A phenylalanine on one of the target's helices offered a broad, nonpolar face to the binder. The target was the lactose/cellobiose-specific IIB subunit of a phosphotransferase system from Olsenella profusa, and the binder was a three-helix miniprotein of 71 residues. Nothing here was made or tested: every structure and binding effect was computed.

The target sequence: MRKVYLFCSAGMSTSMLAQRMQAVADEHEIPVRVDAFSVKQVDDICASDHPDVMLIGPQARFMYDSIHERHPDIPCAVIDQDDYGSLNGDRVLRQAIYLLKHEKQEGRA

The starting binder: SDSDERERELREMLDRYSDRANELLDEFYEEVDGMDEDEAEEVMERYDERFDELFAELMENPDLREFLFSS

Predicted complex (target, then binder):
Amino acid sequence: MRKVYLFCSAGMSTSMLAQRMQAVADEHEIPVRVDAFSVKQVDDICASDHPDVMLIGPQARFMYDSIHERHPDIPCAVIDQDDYGSLNGDRVLRQAIYLLKHEKQEGRA
Amino acid sequence: SDSDERERELREMLDRYSDRANELLDEFYEEVDGMDEDEAEEVMERYDERFDELFAELMENPDLREFLFSS
């Protein structure tokens, strides 16, 4: 079970997006767990639970570089703002899956 | 035809919420232009309430809620 964690500001919109992503994953029998957290919790969550992918909400885009520098072993990307605003769980889940596959290709090359 | 028009209407409503979210993002990034990360984070916290209100408004629409989360 791969852990796809969303990190953004206060949790309502991010939790809703995570719920939509989880519904898409369940429908297609994709073995991922999608959870949402405050971007303030990144360091604590990474220390305790070790996500396989981190997706950063567009409101926290300004923090992407510092987050990735502190956790360079975890694939990390910023969620597209149009997908975030429309709660497009399918496209955001596809982004997460791409990152999971890209990490494996890059790590094995 | 009725289900096609309903789906189109729901997509248009979601587009309007997405446009409003993008406007909030533009406003946020205009305000934090030139700030360091700690300063921008404080501004982000003020904008969090506005984003949560926007998405709470979206969730108060039962047709959108059903469209987004029924399965």

The first step combined F28H and F55M. Binder F28, in helix 1, had rested against target F62, while F55, in helix 2, had lain among target S13, M16, Y84, G85 and L87. At a glance, the pair seemed to hurt predicted binding, and it was dropped. H28 met target Q59 in place of F62, and M55 gained M12 but left Y84 and G85. Reduced nonpolar coverage was a plausible cause, though neither edit could be singled out.

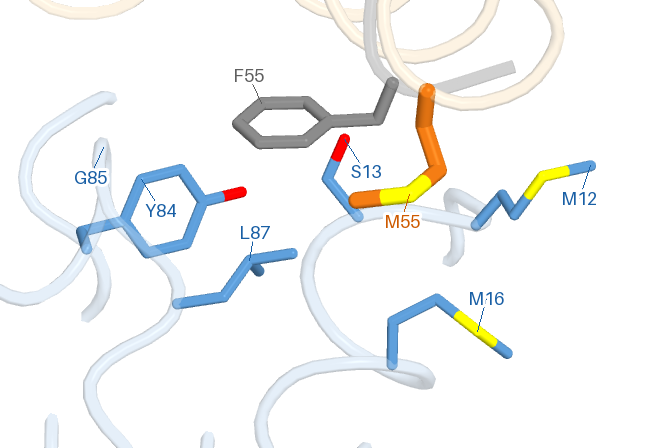
F55M beside target M12, S13, M16 and L87, with the old side chain gray, the new one orange and target residues blue. Throughout, dashed lines are the polar contacts of just the one model drawn; only those that persist from model to model count as bonds in the text.

Next came S18T and Y29V, both in helix 1. S18 had touched target G85 and S86; Y29 had leaned on target R61 and F62 and hydrogen-bonded to the backbone of P58, Q59 and R61. In binding terms, the variant was predicted to be impaired. T18 added a hydrogen bond to the backbone of target G85, but V29 made no lasting contact. Valine's short reach and missing hydroxyl probably outweighed that gain.

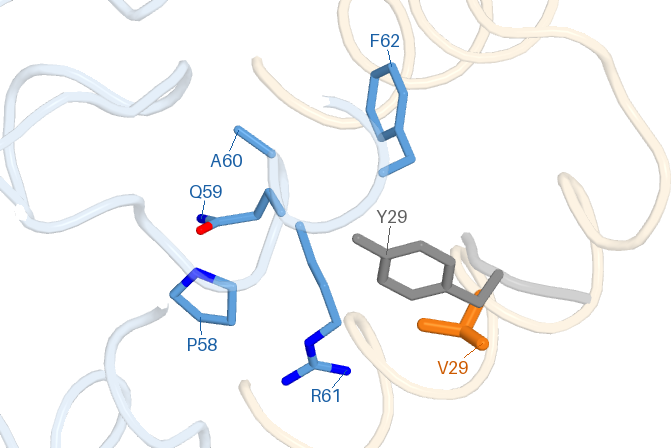
Y29V beside target P58, Q59, R61 and F62.

L25Y enlarged a helix 1 residue that sat against target P58, Q59 and Q81. Put simply, the binder was predicted to stick less tightly. Y25 kept those neighbors and reached target Y84, but binder F55 lost Y84 and G85. The ring may have been too bulky for this spot.

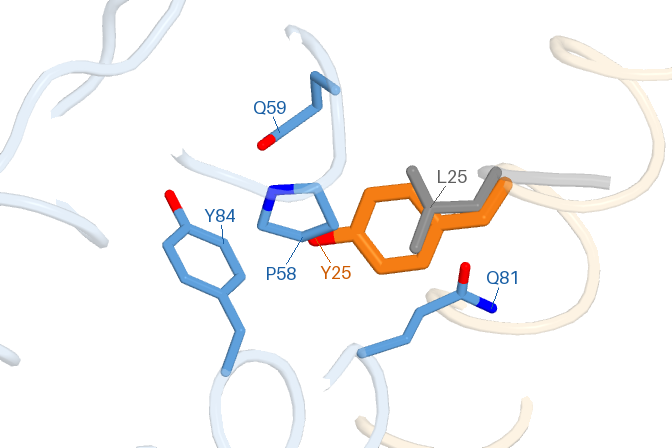
L25Y beside target P58, Q59, Q81 and Y84.

A21V changed a helix 1 alanine that only grazed target G85. Following this edit, predicted binding was enhanced, and the variant became the best design so far. V21 lay against target Y84 and G85, while binder F55 traded those two and L87 for M12. Valine's extra methyl groups probably filled space beside the glycine, whose lack of a side chain allows a close approach.

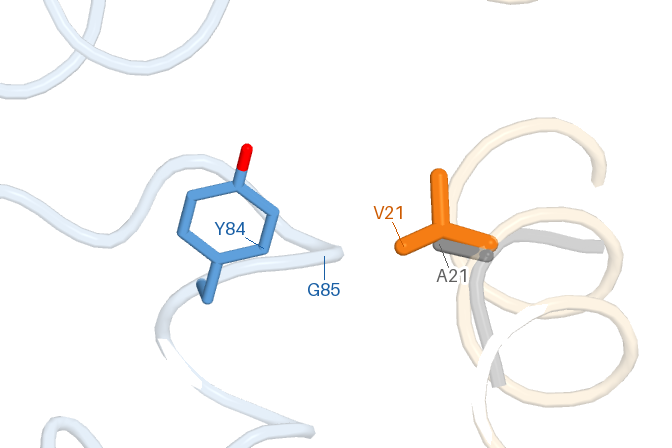
A21V beside target Y84 and G85.

E31A removed a helix 1 glutamate that had no regular partner on the target. The edit seemed inconsequential for predicted binding and was not kept. The alanine also stayed clear of the target, as suited a position outside the interface.

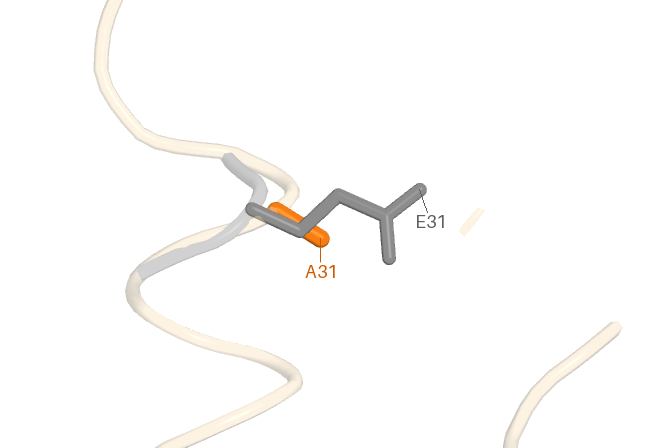
E31A, with no target residue close enough to be drawn.

A40G and E45R came together in helix 2. Binder A40 had touched target F62, and E45 had formed a salt bridge with target K40. With both edits, affinity was expected to decrease. The glycine hardly reached F62, and R45 placed a positive charge near the target's lysine. Repulsion, lost packing and glycine's tendency to loosen helices could all have contributed.

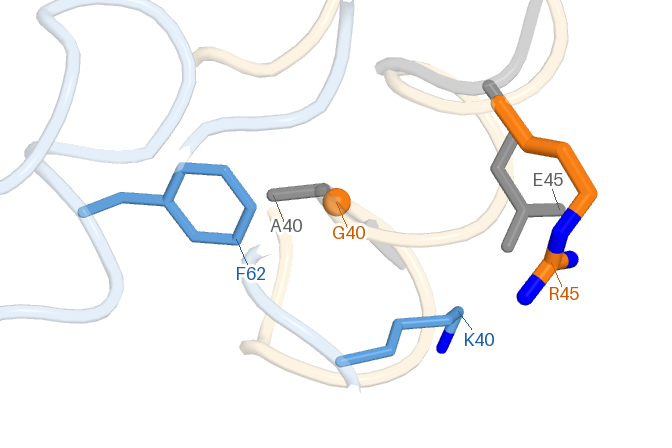
E45R and A40G beside target K40 and F62.

The next step paired F55Q with L68A. F55 now lay against target M12, S13 and M16, and L68, in helix 3, against target M16, R20 and L87. On inspection, the pair seemed to hurt predicted binding severely. Q55 hydrogen-bonded to target M12 and S13, while A68 retained only a backbone hydrogen bond to R20. New polar contacts apparently could not repay the loss of two large hydrophobic side chains.

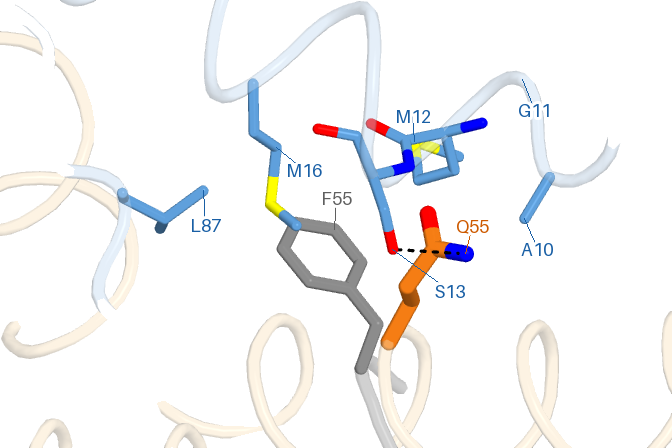
F55Q beside target M12, S13, M16 and L87.

E37K and A40P followed in helix 2. E37 had touched target F62 and M63 and hydrogen-bonded to S66, with binder A40 also against F62. The variant's computed binding was impaired. K37 merely brushed F62 and lost the other partners, whereas P40 stayed in contact. Those losses may have been responsible, as may proline's disruption of helical hydrogen bonding.

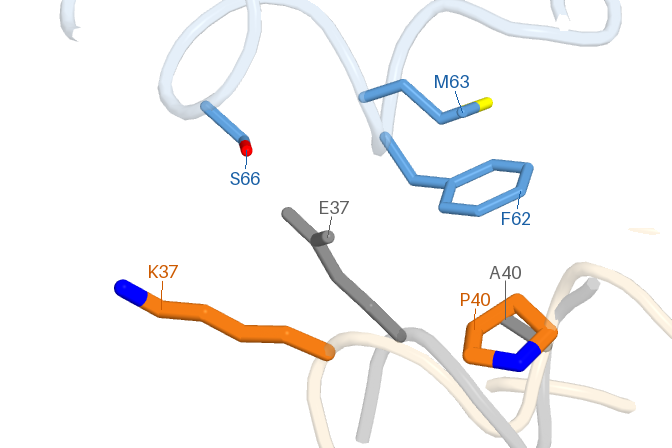
E37K and A40P beside target F62, M63 and S66.

M44R and F55Y altered two nonpolar residues of helix 2. M44 had nestled among target S9, A60 and F62, and F55 against target M12, S13 and M16. In short, the binder was predicted to hold on far less tightly. Y55 kept the same neighbors, but R44 left S9 and A60 and brought its charge close to target K40. That made the arginine the likelier culprit, although the added hydroxyl could not be cleared.

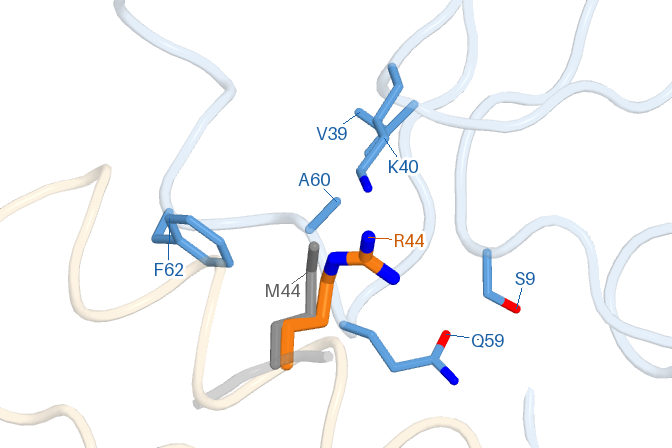
M44R beside target S9, K40, Q59, A60 and F62.

D48T replaced a helix 2 aspartate that touched and hydrogen-bonded to target S9. After the edit, predicted binding was essentially unaltered, and the aspartate stayed. Threonine preserved both interactions, suggesting that a small hydrogen-bonding group sufficed without a charge.

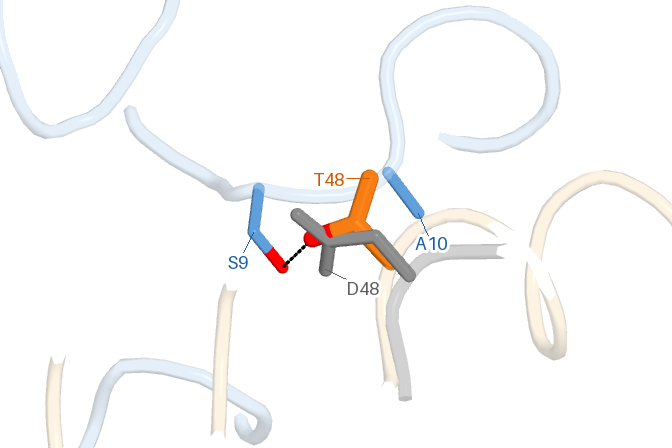
D48T beside target S9 and A10.

D26N and F69L were tried together. D26, in helix 1, had been at the fringe of target Q81, and F69, in helix 3, had rested on target M16. The pair appeared favorable to predicted binding and joined A21V in the best design so far. N26 hydrogen-bonded to Q81 and L69 kept M16. Binder F28 and M44 also gained target Q59, though Y29 lost backbone hydrogen bonds to Q59 and R61. The new amide bond may have helped, but the credit could not be divided.

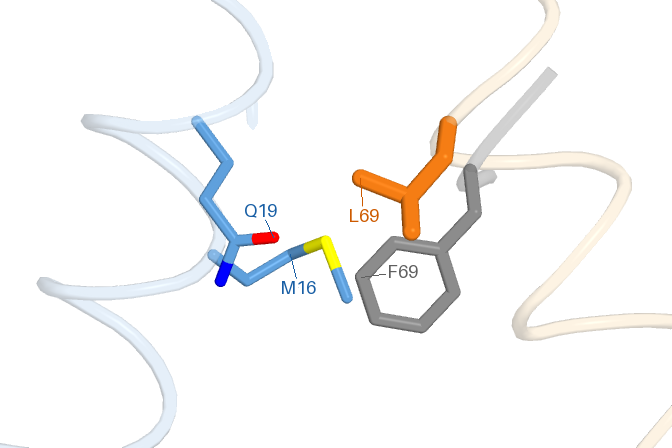
F69L beside target M16 and Q19.

Y17E swapped out a helix 1 tyrosine that lay against target L87. With this edit, affinity was expected to fall sharply. E17 left L87 and only skimmed G85, while binder N26 lost its bond to target Q81 and L69 lost M16. A carboxylate was probably a poor substitute for a ring covering a leucine, and the disturbance seemed to spread.

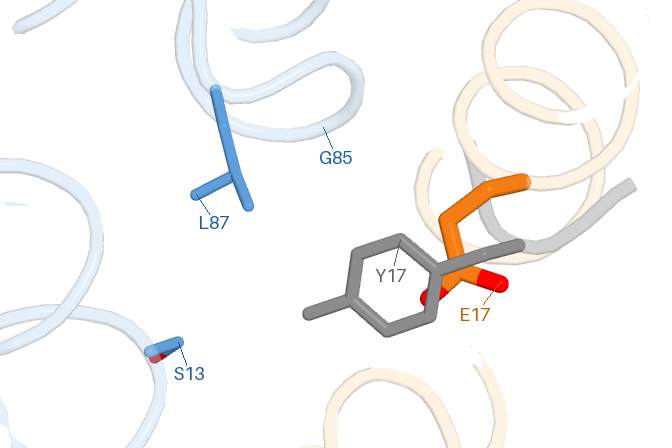
Y17E beside target S13, G85 and L87.

F28R and A40E introduced charges at two positions facing target F62; F28 had also touched target Q59. At first sight, they seemed very damaging to predicted binding. The binder could no longer be placed reliably, so there were no new contacts to interpret. Burying charges against an aromatic ring is generally costly, which may explain the result.

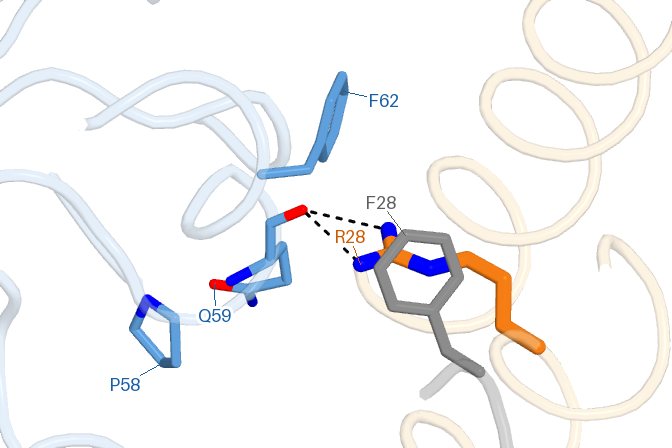
F28R beside target P58, Q59 and F62.

F28L, on its own, changed that same neighbor of target Q59 and F62. As for binding, the variant was predicted to be about unchanged, and it was set aside. L28 kept Q59 but not F62, and binder N26 lost its bond to target Q81. Neither lost contact appeared essential, which also cast doubt on that bond as the source of the earlier gain.

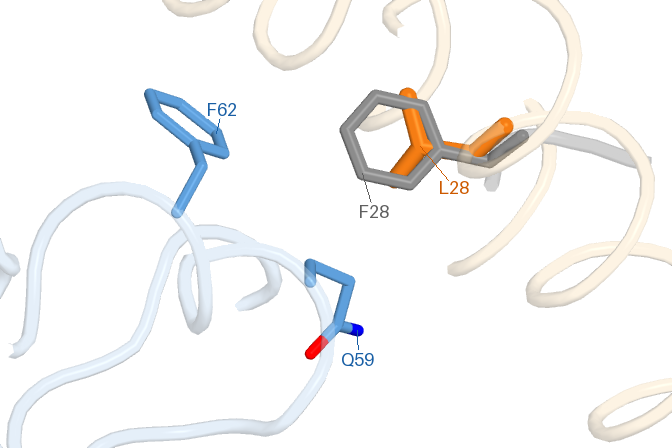
F28L beside target Q59 and F62.

L25V shortened the leucine lying against target P58, Q59 and Q81. Simply put, the binder was predicted to stick much as before, and the leucine remained. V25 touched only Q81, while binder Y29 regained a hydrogen bond to the backbone of target Q59. The position seemed to tolerate shrinking better than enlargement to tyrosine.

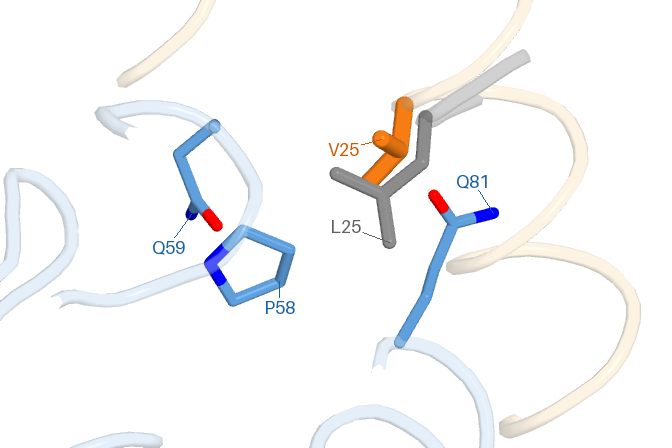
L25V beside target P58, Q59 and Q81.

Y17E and F55Q were then combined, replacing the rings that met target L87 and target M12, S13 and M16, respectively. Following these edits, predicted binding was greatly reduced. Neither new side chain held a stable contact, consistent with polar groups suiting this largely nonpolar surface poorly. Since Y17E alone had been very costly, the glutamine's share was uncertain.

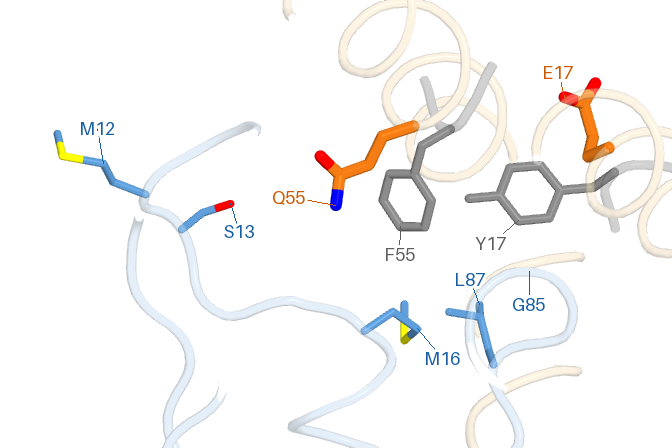
F55Q and Y17E beside target M12, S13, M16 and L87.

Another step joined E37K with F55I. E37 had engaged target F62, M63 and S66, and F55 target M12, S13 and M16. The combination seemed unfavorable to predicted binding. K37 retained only F62, and I55 no longer reached M16. Either loss could have mattered, since neither position had been edited alone.

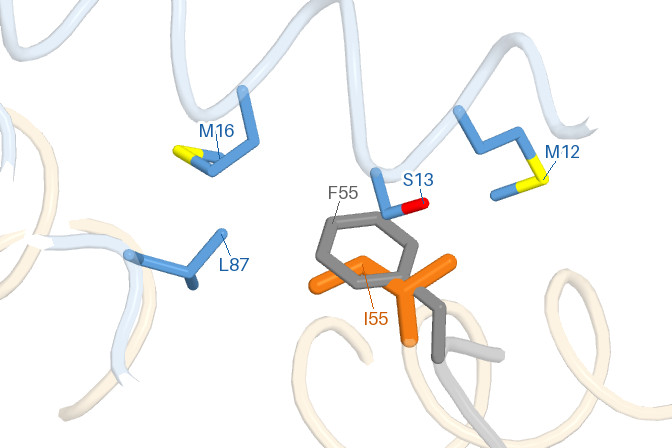
F55I beside target M12, S13 and M16.

D2F and N22V came next. D2, in the binder's N-terminal loop, had no persistent target contact, while N22, in helix 1, had hydrogen-bonded to target Q81 and D82. Given both edits, affinity was expected to increase, and the variant became the best design so far. F2 remained away from the target. V22 lay against Q81, and binder S18 gained contact with target G85 and a hydrogen bond to the backbone of S86, although N26 lost its bond to Q81. A closer fit of helix 1 around the valine was a plausible explanation, but a contribution from D2F could not be excluded.

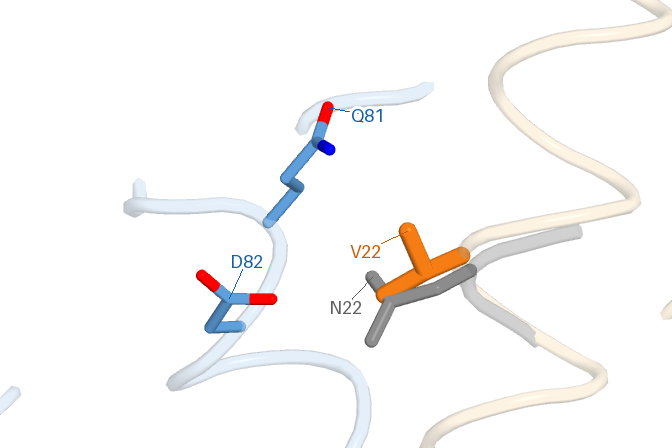
N22V beside target Q81 and D82.

F28L was also paired with S71N. F28 had touched target Q59 and F62, and the C-terminal S71 had hydrogen-bonded to target R20. On balance, the pair seemed neutral for predicted binding and was not adopted. L28 again kept only Q59, and N71 bonded to R20 through its backbone, suggesting that the terminal side chain mattered little.

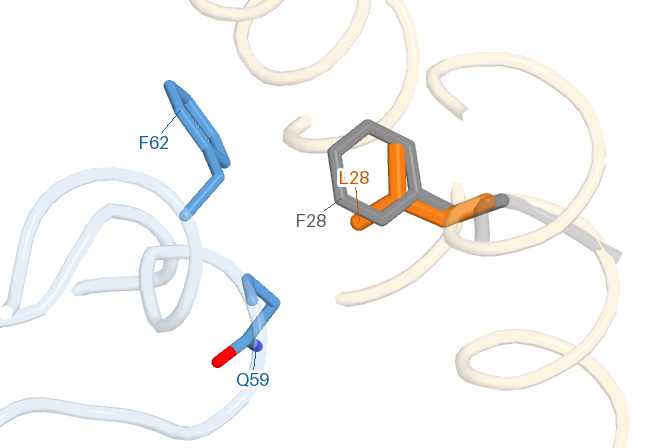
F28L beside target Q59 and F62.

The best design overall carried D2F, A21V, N22V, D26N and F69L. Its interface was modelled with confidence, and it was predicted to bind far better than the starting design.

The final binder: SFSDERERELREMLDRYSDRVVELLNEFYEEVDGMDEDEAEEVMERYDERFDELFAELMENPDLREFLLSS

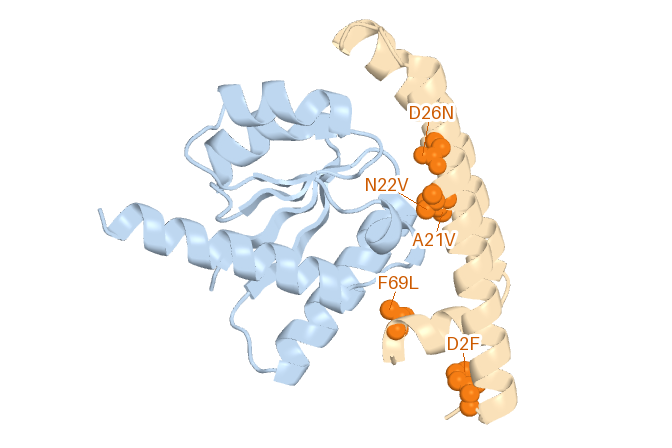
The final complex, with the target pale blue, the binder pale orange and side chains that differ from the start as orange spheres.

The predictions favored nonpolar coverage of two regions of the target. Along target Q81 to L87, they favored a ring at binder position 17 and a compact hydrophobic side chain at 21, the two clearest single-edit lessons, with valine probably helpful at 22. Beside that stretch, target M12 and M16 were best covered by large nonpolar residues: F55, M59, L68 and L69. Around target P58 to F62, the predictions favored leucine or valine at binder position 25, phenylalanine or leucine at 28, tyrosine at 29, alanine at 40 and methionine at 44. Polar groups fitted where they had partners: binder E37 with target S66, E45 with target K40, and aspartate or threonine at 48 with target S9.

The predictions disfavored glutamate at binder position 17 and tyrosine at 25. Less certainly, because the edits came in pairs, they argued against positive charge near target K40, charged replacements facing target F62, glycine or proline at binder position 40, and giving up the phenylalanine at 55.